The binder covers a mixed surface on galactosyldiacylglycerol synthase from Pseudomonas, where strands, a short helical stretch and neighbouring loops present aromatic and other nonpolar side chains among acidic ones. The starting design, a 74-residue minibinder, laid its second and third helices across this patch.

Target sequence: MNHSIMGVVPDEDFASFEEALPLSTQELMEIMGWEKLQDCVFDYLLTEEQVSEIEDATGQKMPPHLNLFLTSHE

Starting design: MSEEEILEIIREIVQLIEEAPGVTENMRLSVKFKAYRVLKADSPEERVRELDFLLRLVTVIFEKLREKEAAENQ

Structure prediction before any mutation:
């Protein structure tokens, strides 16, 4: 399973930014608070805290002023 | 599978999710983004993989809806 952060300009419907996350599904399960691994198939609007946790875990910096979503694909 | 058949499947999925009772905004968002990935795919192989993932998402959605309905009928 591959995970990415997808950034969407407010008032737009589709990503203008996407960057891969070098995190396992298990690591994301802890950050996202999922009860089941199958919850990873959904896309999620990330809170500021969740973005910060992801930035700390990966060393990445996410663009400001975008709605940031966690997305997954194979 | 032809591109026309894939587009028809996507339309049917979108309609099914729009009409289903109890669908959350997160579920609708996820279907929208996964459907977009199918439409944006650059090769037939990628499109089939993205379609397969969209179908898995739909399966998980209806499993969660059935669990919710069962709990409410207690």
């Amino acid at each position: 399973m591959n995970h990415s952060i997808m950034g969407v300009v407010p008032d737009e419907d589709f990503a203008s930014f996407e960057e891969a996350l070098p995190l396992s599904t298990q690591e994301l399960m802890e950050i996202m608070g999922w009860e089941k691994l199958q919850d990873c198939v959904f896309d999620y609007l990330l809170t500021e805290e969740q973005v910060s946790e992801i930035e700390d875990a990966t060393g990445q910096k996410m663009p400001p002023h975008l709605n940031l979503f966690l997305t997954s694909h194979e | 599978m032809s591109e026309e058949e894939i587009l028809e499947i996507i339309r049917e999925i979108v309609q099914l999710i729009e009409e289903a009772p109890g669908v959350t905004e997160n579920m609708r968002l996820s279907v929208k983004f996964k459907a977009y990935r199918v439409l944006k795919a650059d090769s037939p192989e990628e499109r089939v993989r993205e379609l397969d993932f969209l179908l898995r998402l739909v399966t998980v959605i209806f499993e969660k809806l059935r669990e919710k309905e069962a709990a409410e009928n207690q």

All structures and binding effects described here were predicted by computation, and none was measured in a laboratory. In each round, a script made a pair of swaps in the best design so far.

## Round 1: N26->E and D52->Y

Binder N26, in helix 2, lay against target F42 and hydrogen-bonded to the backbone of target D43. Binder D52, in helix 3, sat near the like charge of target E74. With both replaced, the modelled interaction got weaker, and the pair was dropped.

E26 touched target Y44 instead, Y52 found no steady partner, and binder F53 lost target M1, V41 and S72. These losses, with the missing backbone bond, probably outweighed any relief of charge repulsion.

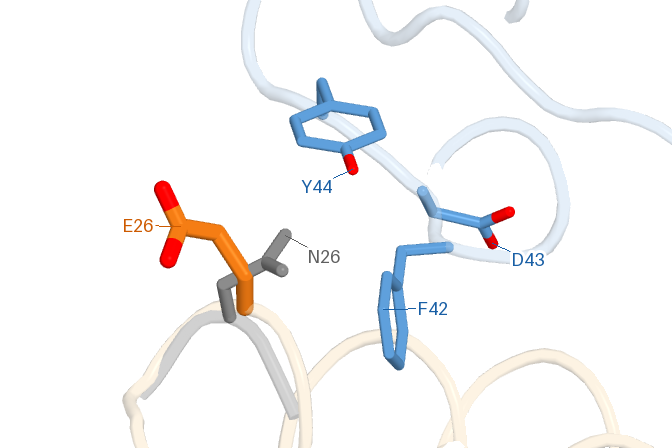
N26->E beside target F42, D43 and Y44, with the old side chain in gray, the new one in orange and target residues in blue. In every panel, a dashed line is a polar contact in that particular model; a bond that most other predictions lack is treated as absent in the text.

## Round 2: F53->S and V60->F

In helix 3, binder F53 nestled among target M1, V41, S72, H73 and E74, while binder V60 met target Q38, V41 and F42. The calculation strongly disfavored these swaps.

No reliable binding arrangement emerged. Serine may have left a cavity, or phenylalanine may have crowded a site suited to valine.

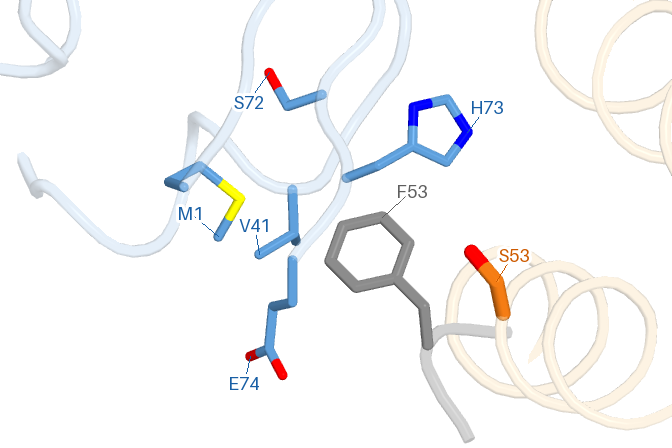
F53->S with target M1, V41, S72, H73 and E74.

## Round 3: K34->M and E67->Y

Binder K34, in helix 2, formed a salt bridge with target D43 and hydrogen bonds to the backbone of target V41 and S72. Binder E67, in helix 3, paired with target K36. The swaps were predicted to destabilize the complex greatly.

The binder could not be placed with confidence. Methionine approaches lysine's length but lacks its charged, hydrogen-bonding tip, a plausible cause, although E67->Y also removed a charge.

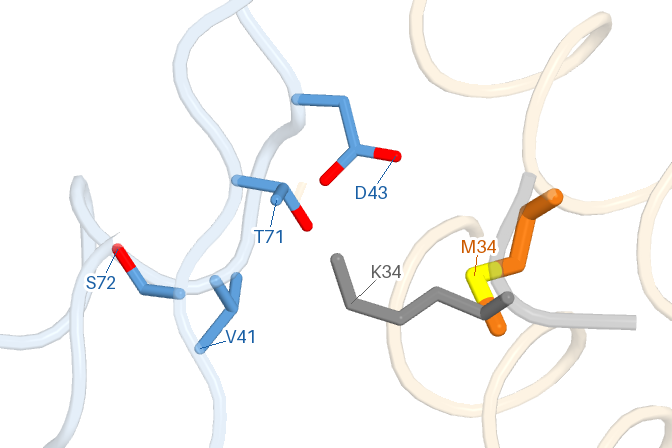
K34->M with target V41, D43, T71 and S72.

## Round 4: V14->I and N26->Q

Binder V14, in helix 1, had no steady target contact, and binder N26 touched target F42 and the D43 backbone. The modelled interaction got stronger, and both swaps were carried forward.

Q26 kept the backbone hydrogen bond and rested on target Y44, while I14 stayed off the interface. Binder M27 lost target F42, and binder R37 lost its bond to target T71. Glutamine's longer reach may suit this loop, though its effect was not separated from that of I14.

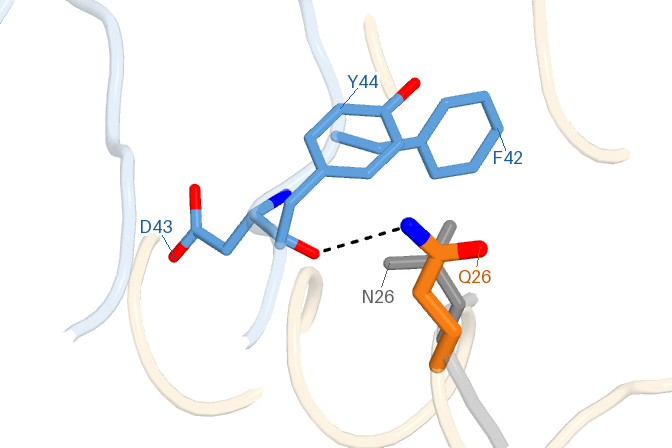
N26->Q with target F42, D43 and Y44.

## Round 5: I6->T and S30->T

Binder I6, in helix 1, made no lasting contact. Binder S30, in helix 2, touched target F42 and hydrogen-bonded to the backbone of target D43. This pair was favored by the calculation and joined the best design so far.

T30 kept serine's contacts and added packing against target D43, while T6 remained unengaged. Binder K34 traded its bond to the target V41 backbone for one to target T71. Threonine retains the hydroxyl and adds a methyl group, which may have tightened the fit, but T6 could also have contributed.

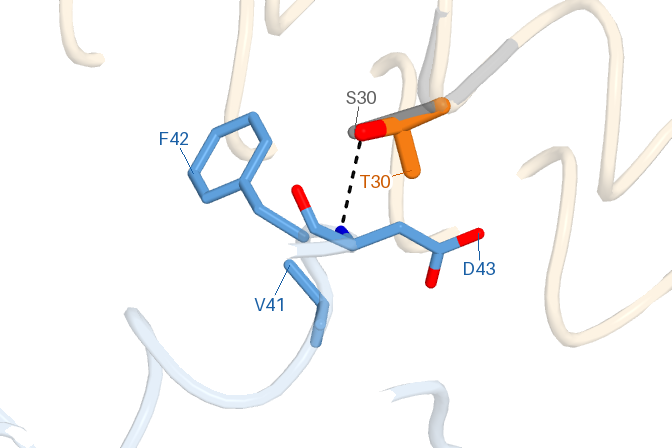
S30->T with target V41, F42 and D43.

## Round 6: Y36->V and L57->W

Binder Y36, in helix 2, leaned on target F14, and binder L57, in helix 3, on target V41 and F42. The modelled interaction became much weaker.

The variant had no dependable placement. Tryptophan may be too bulky for leucine's space, and valine too short to reach target F14.

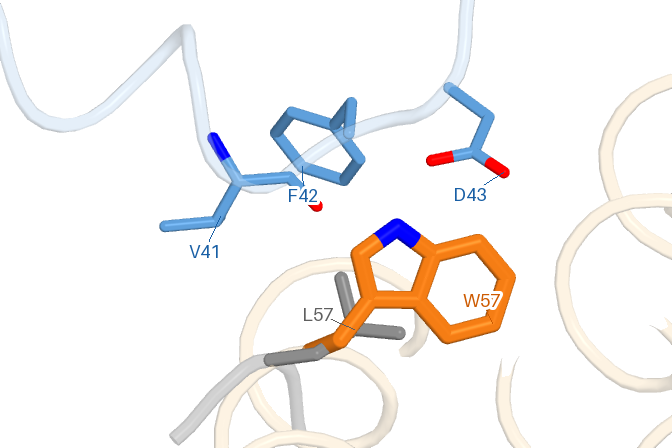
L57->W with target V41, F42 and D43.

## Round 7: L29->I and E50->D

Binder L29, in helix 2, sat against target F69, while binder E50, in helix 3, only grazed target H73. The swaps were predicted to stabilize the complex, and both were kept.

I29 only brushed target F69, and D50 had no steady partner, so their own contacts do not explain the gain. Elsewhere, binder K32 gained a hydrogen bond to the target D13 backbone, and binder R37 settled against target H73. The benefit may have come from a small shift in how helix 2 sat.

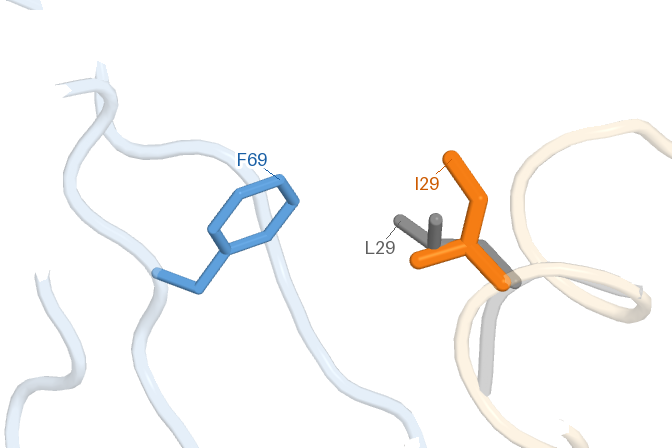
L29->I with target F69.

## Round 8: F33->V and K34->F

In helix 2, binder F33 lay among target M6, F14, D43 and F69, and binder K34 bonded to target D43, T71 and the S72 backbone. The pair was heavily disfavored by the calculation.

No trustworthy arrangement was found. Shrinking the ring and removing the neighbouring charge probably cost both packing and polar bonds.

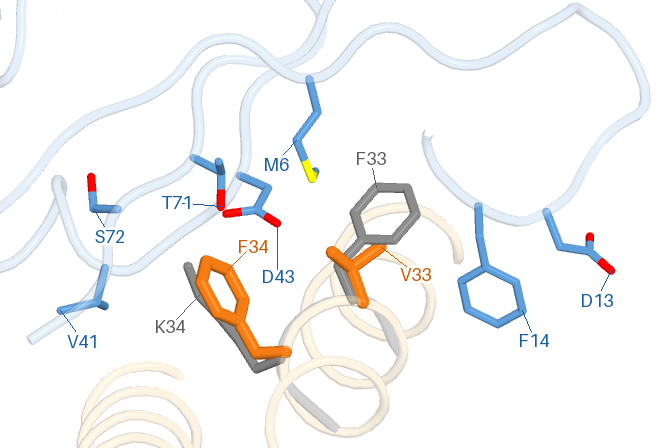
F33->V and K34->F laid onto the earlier design's pose, with target M6, D13, F14, V41, D43, T71 and S72.

## Round 9: F33->Y and R37->L

Binder F33 contacted target M6, F14, D43 and F69. One turn along, binder R37 formed a salt bridge with target E18 and touched target H73. The modelled interaction weakened sharply.

Y33 retained only target M6, L37 made no steady contact, and binder K32 let go of target D13 and F14. A poorly accommodated hydroxyl, the missing salt bridge or both may have loosened helix 2.

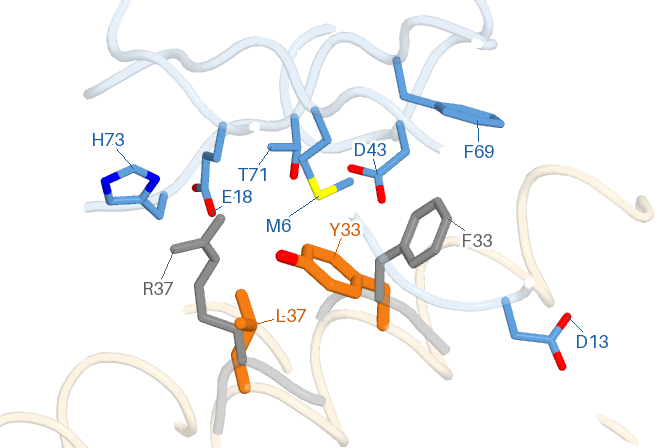
F33->Y and R37->L with target M6, D13, E18, D43, F69, T71 and H73.

## Round 10: Q26->V and E67->S

Binder Q26 bonded to the target D43 backbone and touched target Y44. Binder E67 by now only skimmed target K36. The calculation disfavored the change.

V26 lay against target F42 and Y44 without the hydrogen bond, and S67 had no steady partner. Binder K32 lost its bond to the target D13 backbone, and binder F53 lost target S72. Valine's short, branched shape may fit poorly here, though E67->S could share responsibility.

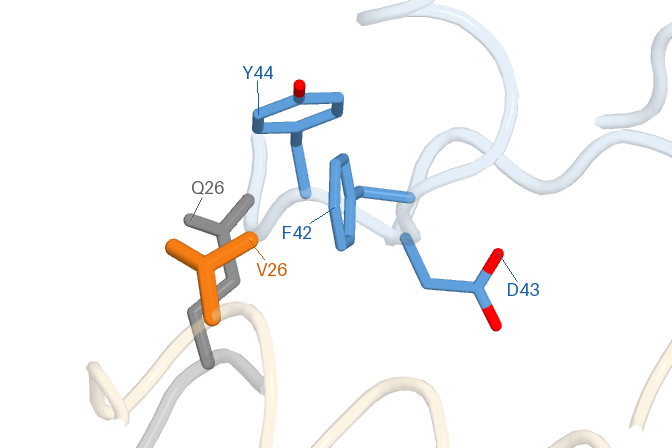
Q26->V with target F42, D43 and Y44.

## Round 11: K32->M and R37->Q

In helix 2, binder K32 held target D13 through a salt bridge and a backbone bond, and touched target F14. Binder R37 engaged target E18 and H73. A large destabilization of the complex was predicted.

The binder's position became uncertain. Both swaps removed positive charges facing acidic target residues, suggesting that at least one of those pairings matters.

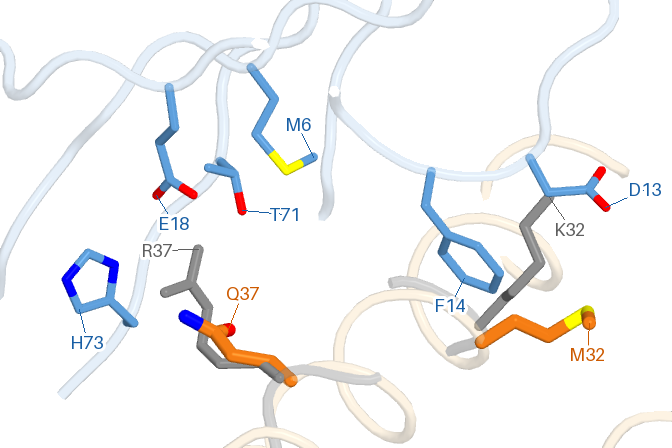
R37->Q and K32->M laid onto the earlier design's pose, with target M6, D13, F14, E18, T71 and H73.

## Round 12: I29->V and K64->Y

Binder I29 lightly touched target F69. Binder K64, in helix 3, formed a salt bridge with target D39 and rested on target F42. The modelled interaction was essentially unchanged, and the swaps were not kept.

V29 still brushed target F69, Y64 had no steady contact, and binder K32 lost its backbone bond to target D13. The salt bridge from K64 therefore seemed dispensable in this setting.

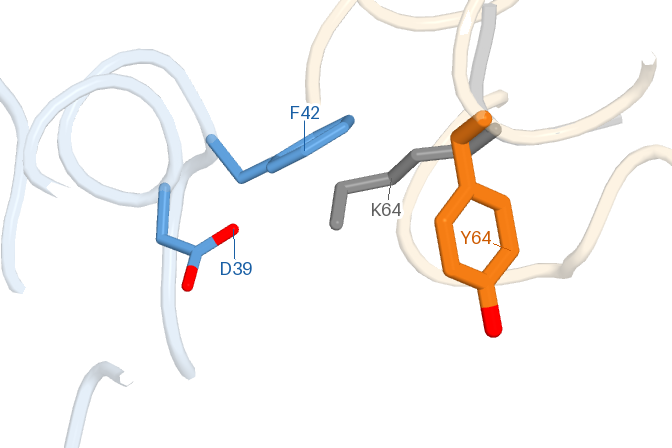
K64->Y with target D39 and F42.

## Round 13: R37->M and I61->M

Binder R37 paired with target E18 and touched target H73, while binder I61, in helix 3, pressed on target F42. The methionines were strongly disfavored by the calculation.

No convincing complex formed in the model. Loss of the arginine's charge would fit rounds 9 and 11, although altered packing at target F42 may have added to the cost.

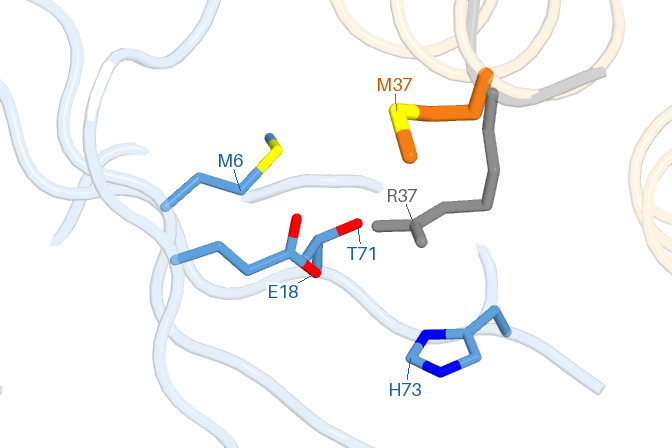
R37->M laid onto the earlier design's pose, with target M6, E18, T71 and H73.

## Round 14: R56->I and V60->K

Binder R56, in helix 3, had initially paired with target E74 but now only grazed target M1 and V41. Binder V60 sat against target Q38, V41 and F42. The modelled interaction got far weaker.

I56 had no steady contact, K60 scarcely reached target Q38, and binder K64 lost its salt bridge to target D39. Placing a long, charged side chain on a largely nonpolar patch was the likelier cause.

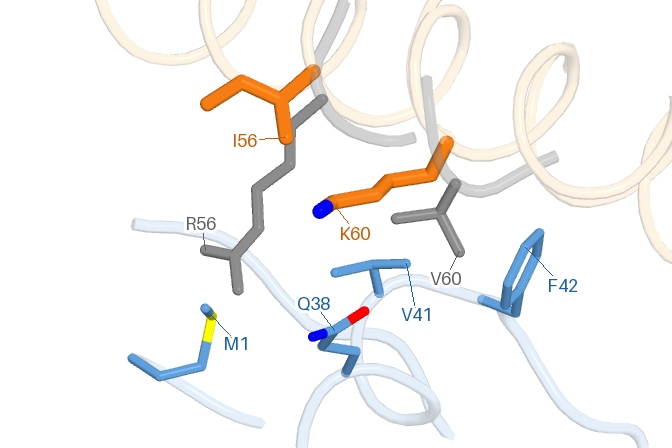
V60->K and R56->I with target M1, Q38, V41 and F42.

## Round 15: K34->Q and Y36->W

Binder K34 bonded to target D43, T71 and the S72 backbone, and binder Y36 lay on target F14. These swaps were predicted to destabilize the complex severely.

The calculation gave no reliable placement. Glutamine can donate hydrogen bonds but cannot replace a salt bridge, and the larger ring at binder position 36 may also have interfered.

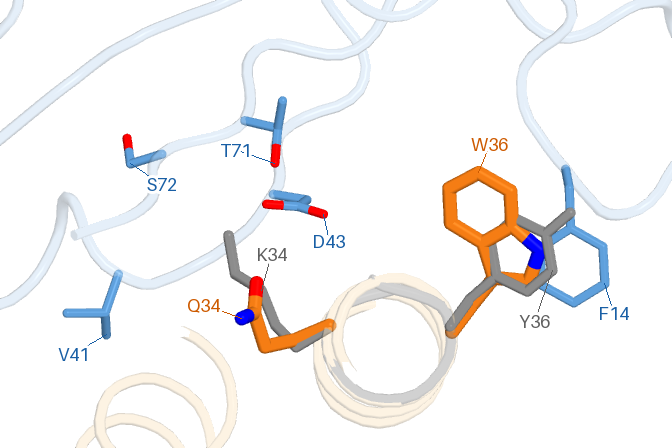
K34->Q and Y36->W laid onto the earlier design's pose, with target F14, V41, D43, T71 and S72.

## Round 16: K34->R and R49->F

Binder K34 engaged target D43, T71 and S72, while binder R49, in helix 3, rested against target E74. The calculation disfavored the pair by a wide margin.

R34 and F49 kept those same contacts, which leaves the size of the loss poorly explained. Binder R37 gained a bond to target T71, but binder K32 lost the target D13 backbone and binder F33 lost target F14. Arginine's bulkier tip may have nudged helix 2.

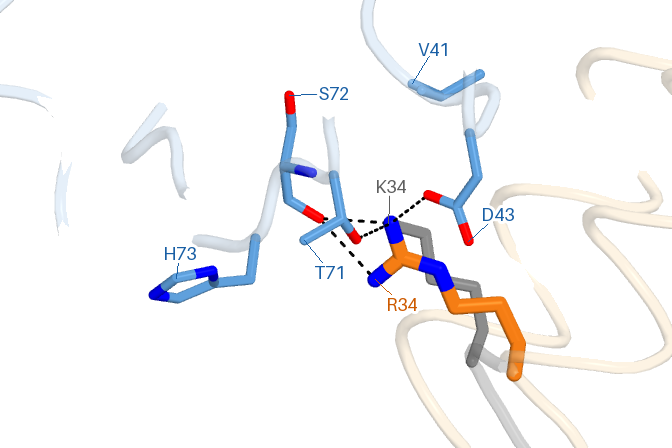
K34->R with target V41, D43, T71, S72 and H73.

## Round 17: K34->R and F53->Y

Binder K34 held target D43, T71 and S72, and binder F53 sat among target M1, V41, S72, H73 and E74. The result was a much weaker modelled interaction.

R34 preserved lysine's bonds, while Y53 kept only target V41, adding a bond to its backbone. Binder Q26, F33 and R37 gained target F42, V8 and T71, respectively. However, binder K32 and F33 both lost target F14, and K32 lost the target D13 backbone. The resemblance to round 16 casts suspicion on arginine, though tyrosine's reduced packing may also have hurt.

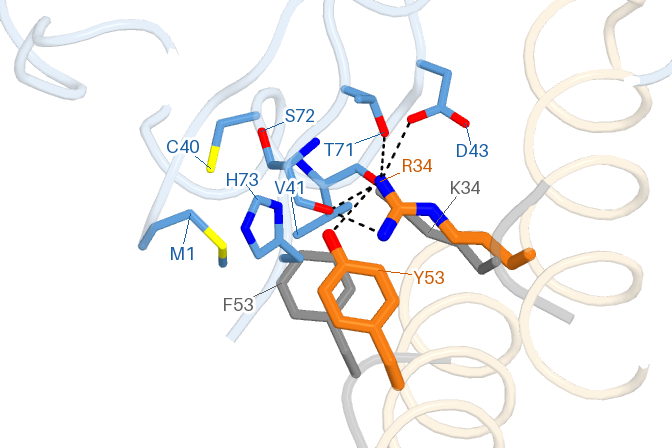
F53->Y and K34->R with target M1, C40, V41, D43, T71, S72 and H73.

## Round 18: Q26->L and R56->I

Binder Q26 contacted target Y44 and the D43 backbone, and binder R56 skimmed target M1 and V41. The predicted stability of the complex stayed about the same, and the best design so far was retained.

L26 lay against target F42 and Y44, binder M27 regained target F42, and I56 had no steady partner. Binder K32 lost the target D13 backbone, and binder R37 lost target H73. Added nonpolar packing may have offset the missing hydrogen bonds. Tolerance of I56 here also points toward V60->K as the problem in round 14.

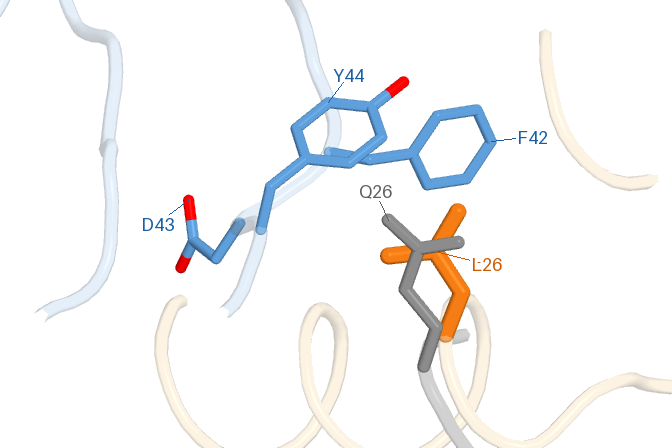
Q26->L with target F42, D43 and Y44.

## Round 19: K34->M and E67->Q

Binder K34 bonded to target D43, T71 and the S72 backbone, whereas binder E67 made only glancing contact with target K36. The modelled interaction weakened greatly.

The binder had no well-defined position. Because E67->Q was a mild change at a marginal contact, losing the lysine was the more probable cause, as in round 3.

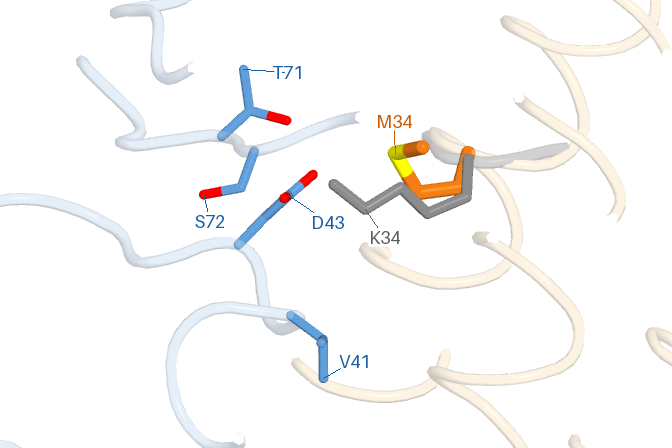
K34->M laid onto the earlier design's pose, with target V41, D43, T71 and S72.

## What the predictions favor

The best design overall came from round 7 and carried I6->T, V14->I, N26->Q, L29->I, S30->T and E50->D. Its modelled interaction was far stronger than that of the starting design, and its interface was predicted with confidence.

Final design: MSEEETLEIIREIIQLIEEAPGVTEQMRITVKFKAYRVLKADSPEERVRDLDFLLRLVTVIFEKLREKEAAENQ

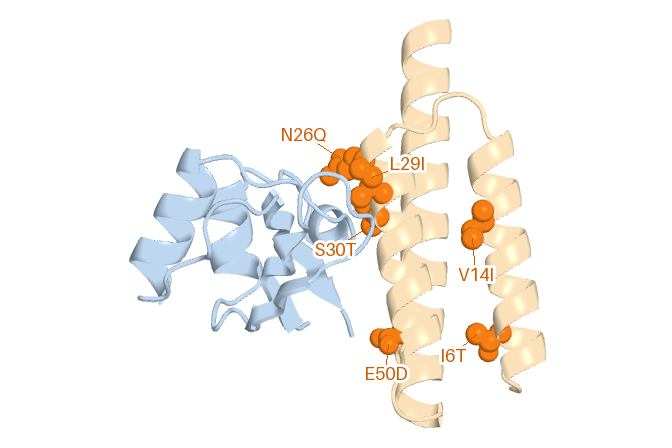
The whole final complex, with the target in pale blue, the binder in pale orange and side chains that differ from the start as orange spheres.

Because swaps came in pairs, preferences at single positions are inferences. On binder helix 2, the predictions most consistently favor lysine at 34, facing target D43, T71 and S72. Every variant that replaced it fared far worse, even with arginine. They also favor R37 opposite target E18 and, on thinner evidence, K32 opposite target D13. Among these charges, binder F33 and Y36 supply aromatic packing around target F14, while binder Q26 and T30 offer neutral hydrogen-bonding groups to the target D43 backbone. Leucine appeared tolerable at binder position 26.

On binder helix 3, the predictions favor phenylalanine at 53, against target M1, V41 and the end of the target chain, and the aliphatic L57, V60 and I61 over target V41 and F42. Binder positions 56 and 64 looked more permissive. The changes to avoid are removing the positive charges of helix 2, shrinking F33 or F53 or adding a hydroxyl to either, and putting large rings at 57 or 60 or a charge at 60. In the calculations, this target favored conservative adjustments around an intact set of salt bridges and closely fitted nonpolar side chains.